# Designing a nanobody against a Drosophila cystatin domain

The starting design was a 117-residue nanobody (VHH) set against the strands and neighbouring loops of a cystatin domain-containing protein from Drosophila. All structures and outcomes here reflect a computational model's view of the interface, and none was measured at the bench.

Target sequence, possibly one domain of the protein: MAERNDAPLCGGVSAELQGADLEQAVELLNTSLAKVAATGDKPSFKVVKVKSVTSQVVAGRLYHYKLQLAQGDDIKESYVKIWTQPWLPENSINITIKCEGDDNVIESTF

Starting nanobody: QVQLQESGGGLVQPGGSLRLSCAASGSTSSIKTMGWYRQAPGKQRELVAAISNDGITKYADSVKGRFTISRDNAKNTVYLQMNSLKPEDTAVYYCTAMSSVYLTEYWGQGTQVTVSS

Structure prediction before any mutation:
């Protein structure tokens, strides 16, 4: 039985992604983190473990990653959001990265 | 931090028109894409239309050619012109806005649109 989205004040968040949907979301995560690292003024992160990925249908799709990221030898519980708007010709990907214990949220747009 | 207020819903006969409005207030400078979702009883919520802050639009296939989304960035207001309404368009319509800060999606309270003889 498919999950229904019953929250009238928020867009519906999916069940945890599996299979091909998860693989696509992880590929998006990896390519987006690589672009963040290439920006020059932002940290380089390595994905240690993806714990779960969910998504919600917005204008485009908003992915929510619960994961562990490494920055050098420092591994932190982290939360990444990636908003894709594939119908836009540019600036179609927005990412936020929040690591446990850090006050700052890292943001980029591609 | 962002509040959305919908207006313009109501009862209309098939073939009629309605115009929905949604005004954003609060911390509006970070709002990027605004749009409209709808949810009919017993159905999943679906995106109806969206408009970027640059004016680029997206529509659900079911409303293309009948509905038009527009935006007044100076007033932080988005509009949905709904023409040639059908009973299948009956739903609660929700205004949404995505803020680029922390990628937070805001929702209005919803406005009922009923298309019935």
């Amino acid at each position: 039985m498919a999950e229904r989205n019953d929250a009238p004040l928020c867009g519906g968040v999916s069940a945890e992604l599996q299979g091909a949907d998860l693989e696509q979301a992880v590929e998006l995560l990896n390519t987006s983190l690589a672009k963040v690292a290439a920006t020059g003024d932002k940290p380089s992160f390595k994905v240690v473990k993806v714990k779960s990925v969910t998504s919600q249908v917005v204008a485009g799709r908003l992915y929510h990653y619960k994961l562990q990221l490494a920055q050098g030898d420092d591994i932190k519980e982290s939360y990444v959001k990636i908003w894709t708007q594939p119908w836009l010709p540019e600036n179609s990907i927005n990412i936020t990265i929040k690591c446990e214990g850090d006050d700052n949220v890292i943001e980029s747009t591609f | 931090q962002v509040q959305l207020q919908e207006s313009g819903g109501g009862l209309v006969q098939p073939g009629g028109s309605l115009r929905l409005s949604c005004a954003a207030s609060g911390s509006t400078s970070s709002i990027k894409t605004m749009g409209w979702y709808r949810q009919a009883p017993g159905k999943q919520r679906e995106l109806v239309a969206a408009i970027s802050n640059d004016g680029i639009t997206k529509y659900a296939d079911s409303v293309k050619g009948r509905f038009t989304i527009s935006r007044d960035n100076a007033k932080n207001t988005v509009y949905l012109q709904m023409n040639s309404l059908k009973p299948e368009d009956t739903a609660v319509y929700y205004c949404t806005a995505m803020s680029s800060v922390y990628l937070t999606e805001y929702w209005g309270q919803g406005t009922q649109v009923t298309v019935s003889s």

Numbering runs sequentially along each chain rather than following an antibody scheme, and residues belong to the binder unless marked as the target's.

In CDR3, L103 lay against target strand residues L62, K81, W83, N94, I95 and T96, while M98 bridged target V58 and W83. CDR1 also met target W83, CDR2 covered the target's W87–P89 loop, and framework Y37 hydrogen-bonded to the backbone of target V57–A59. Each mutant was made from, and compared with, the best design so far, called the template.

## 1. T33→M + Y102→T

With T33→M + Y102→T, the modelled interaction got stronger, and this mutant became the template. In CDR1, methionine gave up threonine's hydrogen bond to target Q85 but reached across target W83, Q85 and W87, an aromatic surface suited to a flexible, nonpolar chain. T102 kept a backbone hydrogen bond to target K81 while losing target V105 and E107. The pose shifted, and K32 gained hydrogen bonds to target Q85, N94 and the N91 backbone. Neither substitution was tested alone.

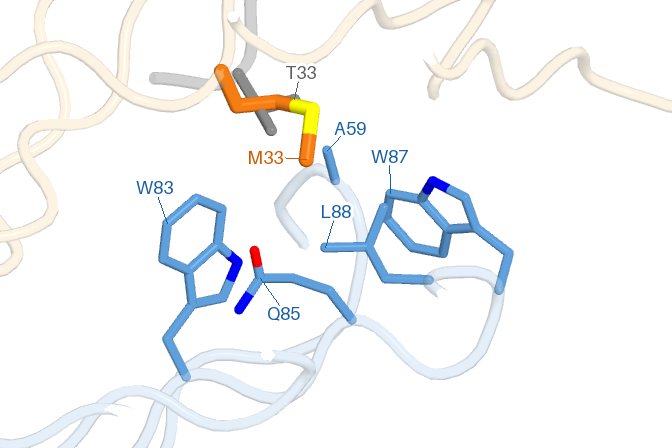
T33→M beside target W83, Q85 and W87, with the old side chain gray, the new one orange and target residues blue. Throughout, dashed lines are the polar contacts of just the one model drawn; a bond that most other predictions lack is treated as absent in the text.

## 2. S99→D

S99→D scored above the template and was carried forward. Neither side chain at this CDR3 position touched the target steadily, although framework R45 gained contact with target C10. The benefit may have been indirect, through charge or loop shape.

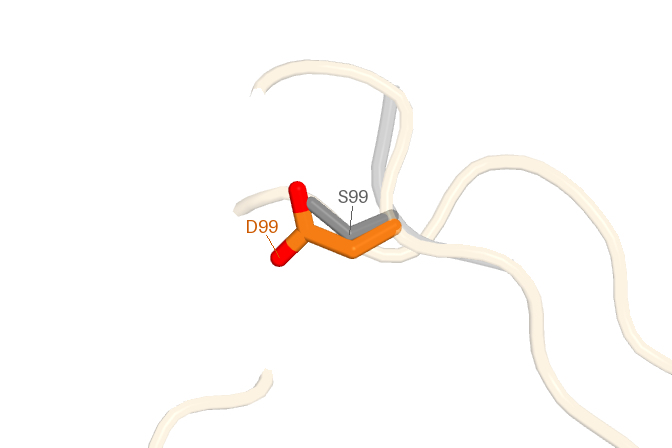
S99→D, with no target residue near enough to draw.

## 3. V101→W + E105→Q

Predicted binding was far weaker for V101→W + E105→Q. V101 had only grazed target T96 and E107, whereas E105 had hydrogen-bonded to target Q56 and rested against V58. The mutant could not be placed reliably, and either the added bulk or the lost charge could have been responsible.

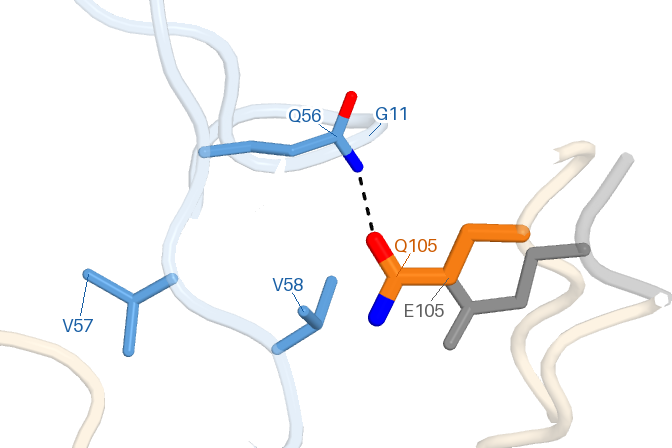
E105→Q near target Q56, V57 and V58.

## 4. S100→D

On its own, S100→D scored far below the template. Serine had sat at the fringe of target W83, N94 and E107, and aspartate left the binding mode uncertain. A carboxylate may have been repelled by target E107 or by the binder's neighbouring D99.

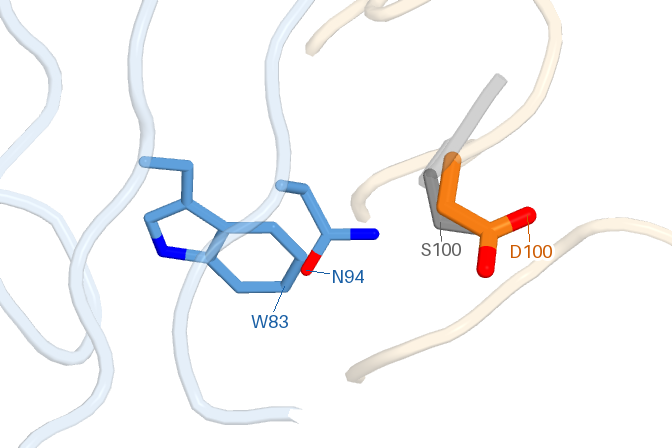
S100→D laid onto the template's pose, beside target W83 and N94.

## 5. M98→F + S100→T

M98→F + S100→T made the modelled interaction much weaker, with no dependable placement. A rigid ring may not have fitted where methionine lay against target V58 and W83, or threonine's extra methyl group may have crowded position 100.

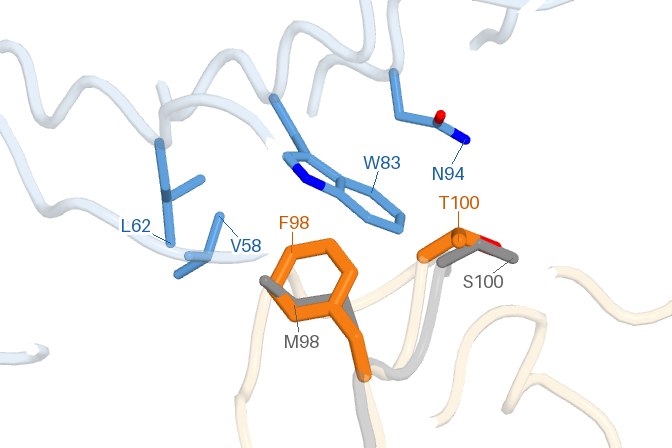
M98→F + S100→T overlaid on the template's pose, with target V58, L62, W83 and N94.

## 6. A50→Y

The A50→Y mutant was predicted to bind more weakly. In CDR2, tyrosine pressed against target A59, which alanine had scarcely reached, and R45 gained a hydrogen bond to the target's C10 backbone. These added contacts did not explain the decline.

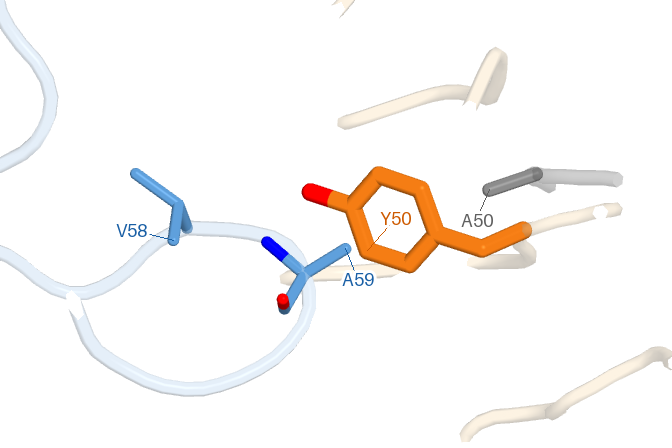
A50→Y next to target V58 and A59.

## 7. K58→D + V101→Y

K58→D + V101→Y scored below the template. D58 in CDR2 still met target W87, and Y101 engaged target E107 more fully than valine had. M33 gained target A59, and A50 and S52 gained target W87, but E105 lost target V58. The contacts were rearranged without revealing which substitution cost more.

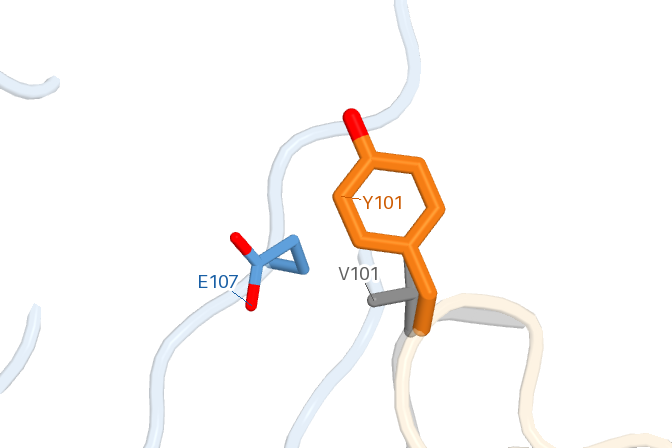
V101→Y beside target E107.

## 8. T102→A + L103→F

For T102→A + L103→F, predicted binding was much weaker and the pose unreliable. Both original residues had made backbone hydrogen bonds to target K81. Alanine could in principle keep such a bond, so phenylalanine's bulk against the strands was a plausible, though unisolated, cause.

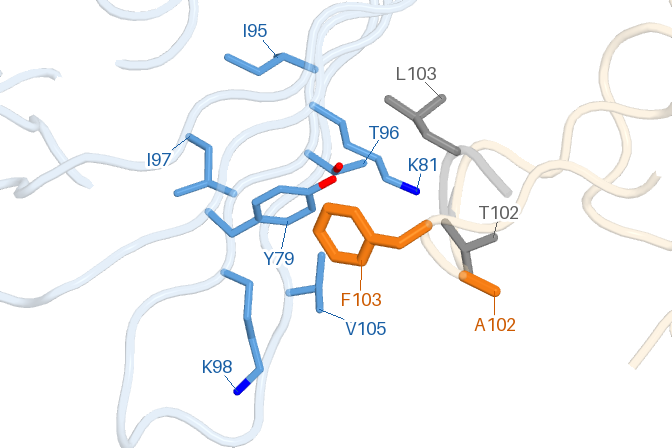
T102→A + L103→F with target residues including Y79, K81, I95 and T96.

## 9. I56→Y + L103→P

The modelled interaction weakened sharply with I56→Y + L103→P, and no trustworthy arrangement emerged. Proline lacks an amide hydrogen and restricts the backbone, which could have disrupted pairing with target K81. Tyrosine also replaced a CDR2 isoleucine that had covered target L88 and P89.

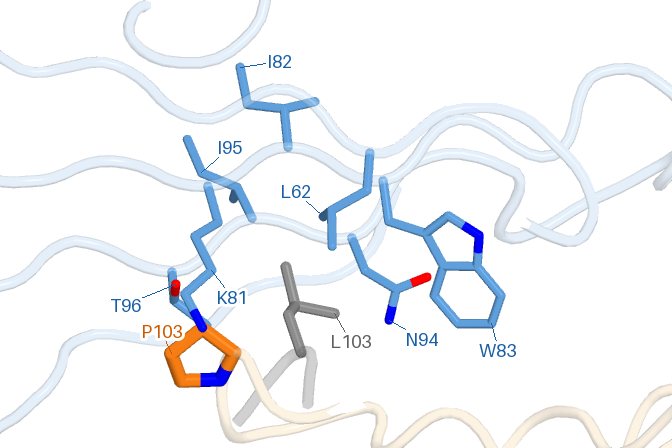
L103→P laid onto the template's pose, near target L62, K81 and W83.

## 10. M98→I + L103→G

M98→I + L103→G scored far below the template and could not be positioned with confidence. Glycine removed the side chain that had covered the target strands, while isoleucine put a branch beside target V58 and W83. Either could have spoiled the hydrophobic fit.

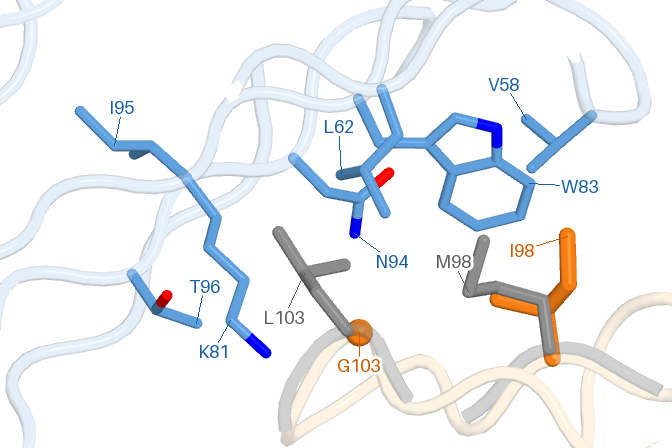
M98→I + L103→G on the template's pose, with target V58, L62, K81 and W83.

## 11. K58→D + S100→F

Combining K58→D + S100→F gave far weaker predicted binding and an uncertain pose. D58 had kept its contact with target W87 in mutant 7, so suspicion fell more on the large ring replacing serine near target W83 and N94.

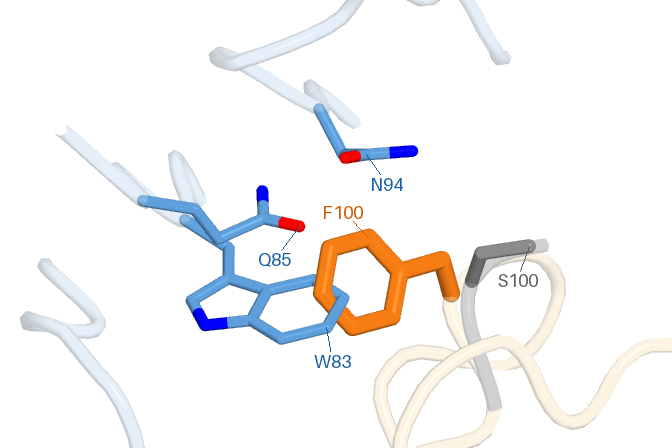
S100→F superimposed on the template's pose, near target W83, Q85 and N94.

## 12. V101→R + L103→I

The V101→R + L103→I mutant was predicted to bind more tightly and became the template. Isoleucine retained leucine's strand contacts and its backbone bond to target K81, while framework W107 gained target L9. Arginine, like valine, only brushed target T96 and E107. Attraction to that glutamate or a better fit at 103 might have helped, but the two were not separated.

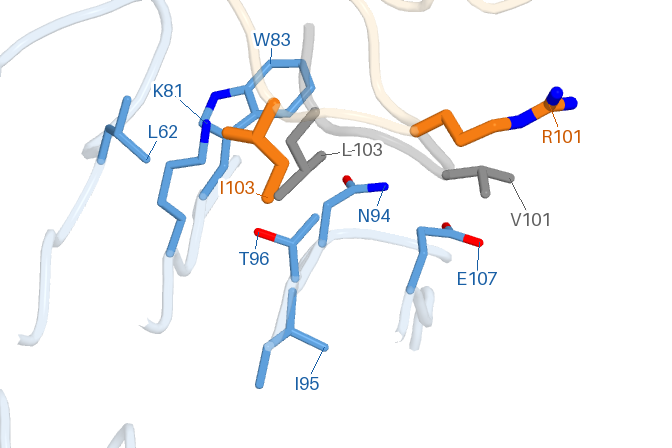
V101→R + L103→I among target L62, K81, W83, T96 and E107.

## 13. T102→S + T104→N

T102→S + T104→N scored far below the new template. S102 preserved the backbone bond to target K81, and N104 hydrogen-bonded to that same residue, which T104 had only skimmed. The contacts left so large a drop unexplained.

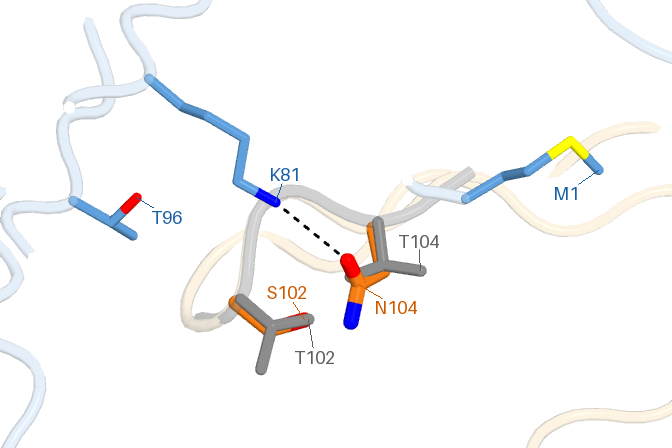
T102→S + T104→N with target M1, K81 and T96.

## 14. T102→D + I103→L

Predicted binding was weaker with T102→D + I103→L. Both positions kept their contacts, yet R45 and W107 lost target L9. The CDR3 substitutions may have subtly changed how the framework sat.

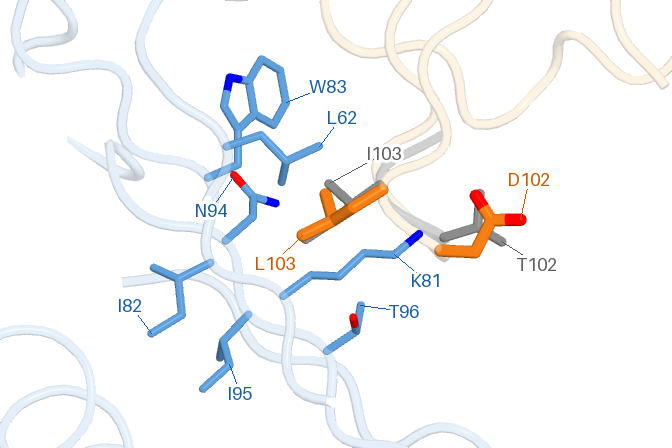
T102→D + I103→L against target L62, K81, W83 and N94–T96.

## 15. I103→L + E105→A

With I103→L + E105→A, the modelled interaction got much weaker. Leucine held the same strand contacts, but alanine hardly reached target V58, where glutamate's longer chain had rested. Y37 gained target V57, while W107 lost target L9. Shortening residue 105 plausibly contributed, though it was not tested alone.

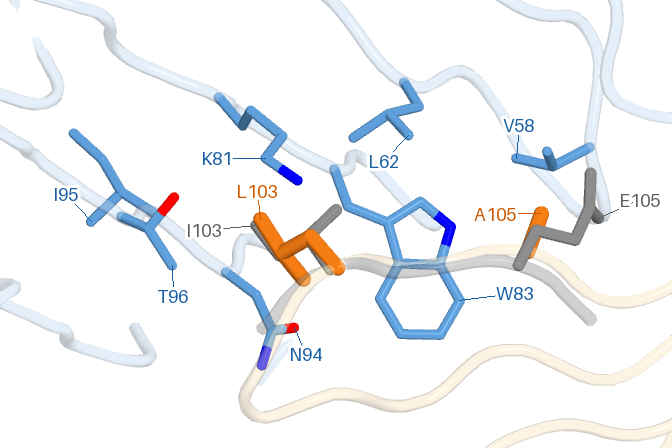
I103→L + E105→A near target V58, L62, K81 and W83.

## 16. S52→V + T104→I

S52→V + T104→I was predicted to bind more weakly. Valine in CDR2 made fuller contact with target L88 than serine had, and residue 104 stayed marginal to target K81. R45 and W107 lost target L9, which may have outweighed the local gain.

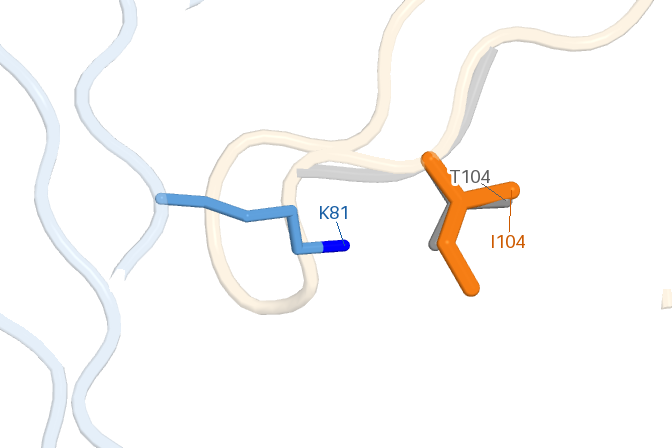
T104→I beside target K81.

## 17. I56→F + M98→Y

The pair I56→F + M98→Y scored far below the template, without a credible pose. Aromatic rings replaced the side chains that had fitted target L88 and P89 at one site and target V58 and W83 at the other. Crowding at either was possible.

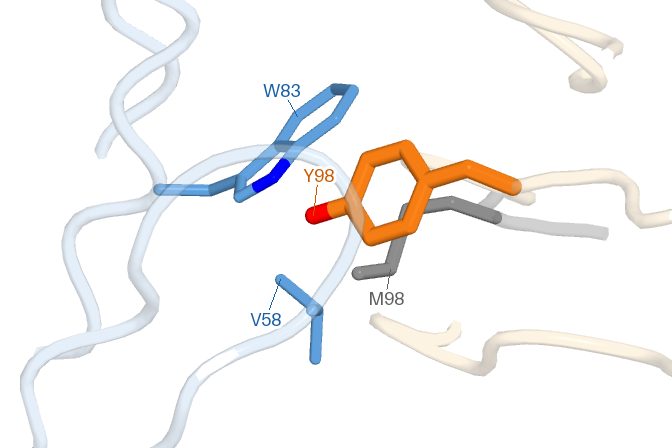
M98→Y with target V58 and W83.

## 18. K58→M + T104→W

K58→M + T104→W weakened the modelled interaction. M58 kept target W87 and added A59, and W104 reached target E3, R4 and N5. M33 gained target A59, and A50 and S52 gained target W87, but Y37 no longer nestled against target V58. Contact with a possibly mobile N-terminus may have been poor compensation.

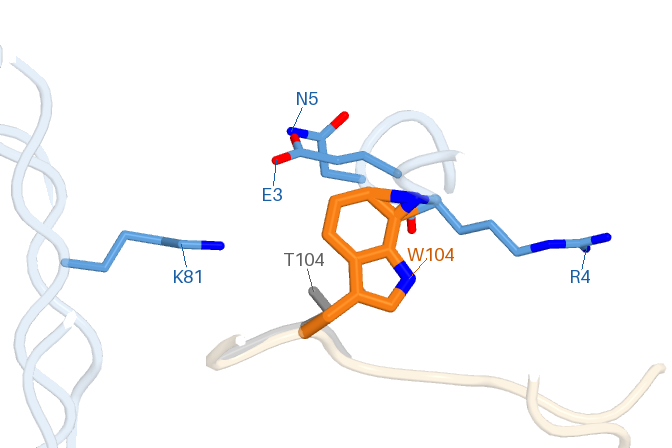
T104→W near target E3, R4, N5 and K81.

## The final design and what the target favors

Mutant 12 was the best overall. It carried T33→M + S99→D + V101→R + Y102→T + L103→I, scored far above the start and had a confidently predicted interface.

Final nanobody: QVQLQESGGGLVQPGGSLRLSCAASGSTSSIKMMGWYRQAPGKQRELVAAISNDGITKYADSVKGRFTISRDNAKNTVYLQMNSLKPEDTAVYYCTAMDSRTITEYWGQGTQVTVSS

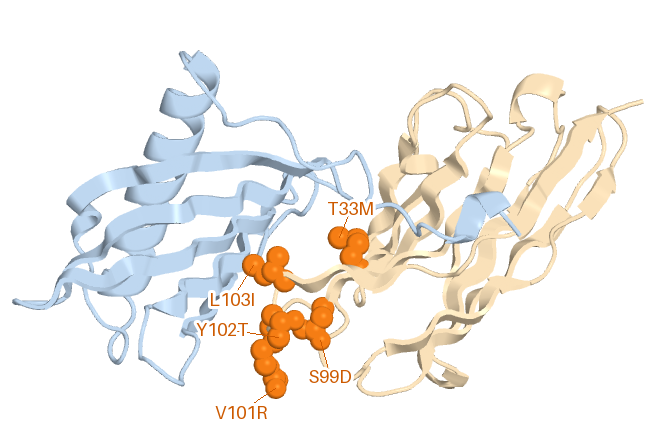
The final complex, with the target pale blue, the binder pale orange and side chains differing from the start as orange spheres.

The predictions favored nonpolar coverage of target W83 and its surroundings: a medium-sized aliphatic residue at 103 and flexible methionines at 33 and 98. Hydrogen bonds framed this patch, from the 102–103 backbone to target K81, from K32 to target Q85, N91 and N94, and from Y37 to the backbone of target V58 and A59. At the edges, I56 and K58 covered target W87–P89, the long E105 side chain met target V58, and R45 and W107 lay against target P8 and L9.

They also favored aspartate at 99 and a small serine at 100, despite little direct contact, and the best design had arginine at 101 and threonines at 102 and 104. They argued against charge or bulk at 100, against replacing M98, and against a ring or glycine at 103, although most of that evidence came from paired substitutions. New peripheral contacts were not favored when they came with the loss of existing ones to target V58 or L9.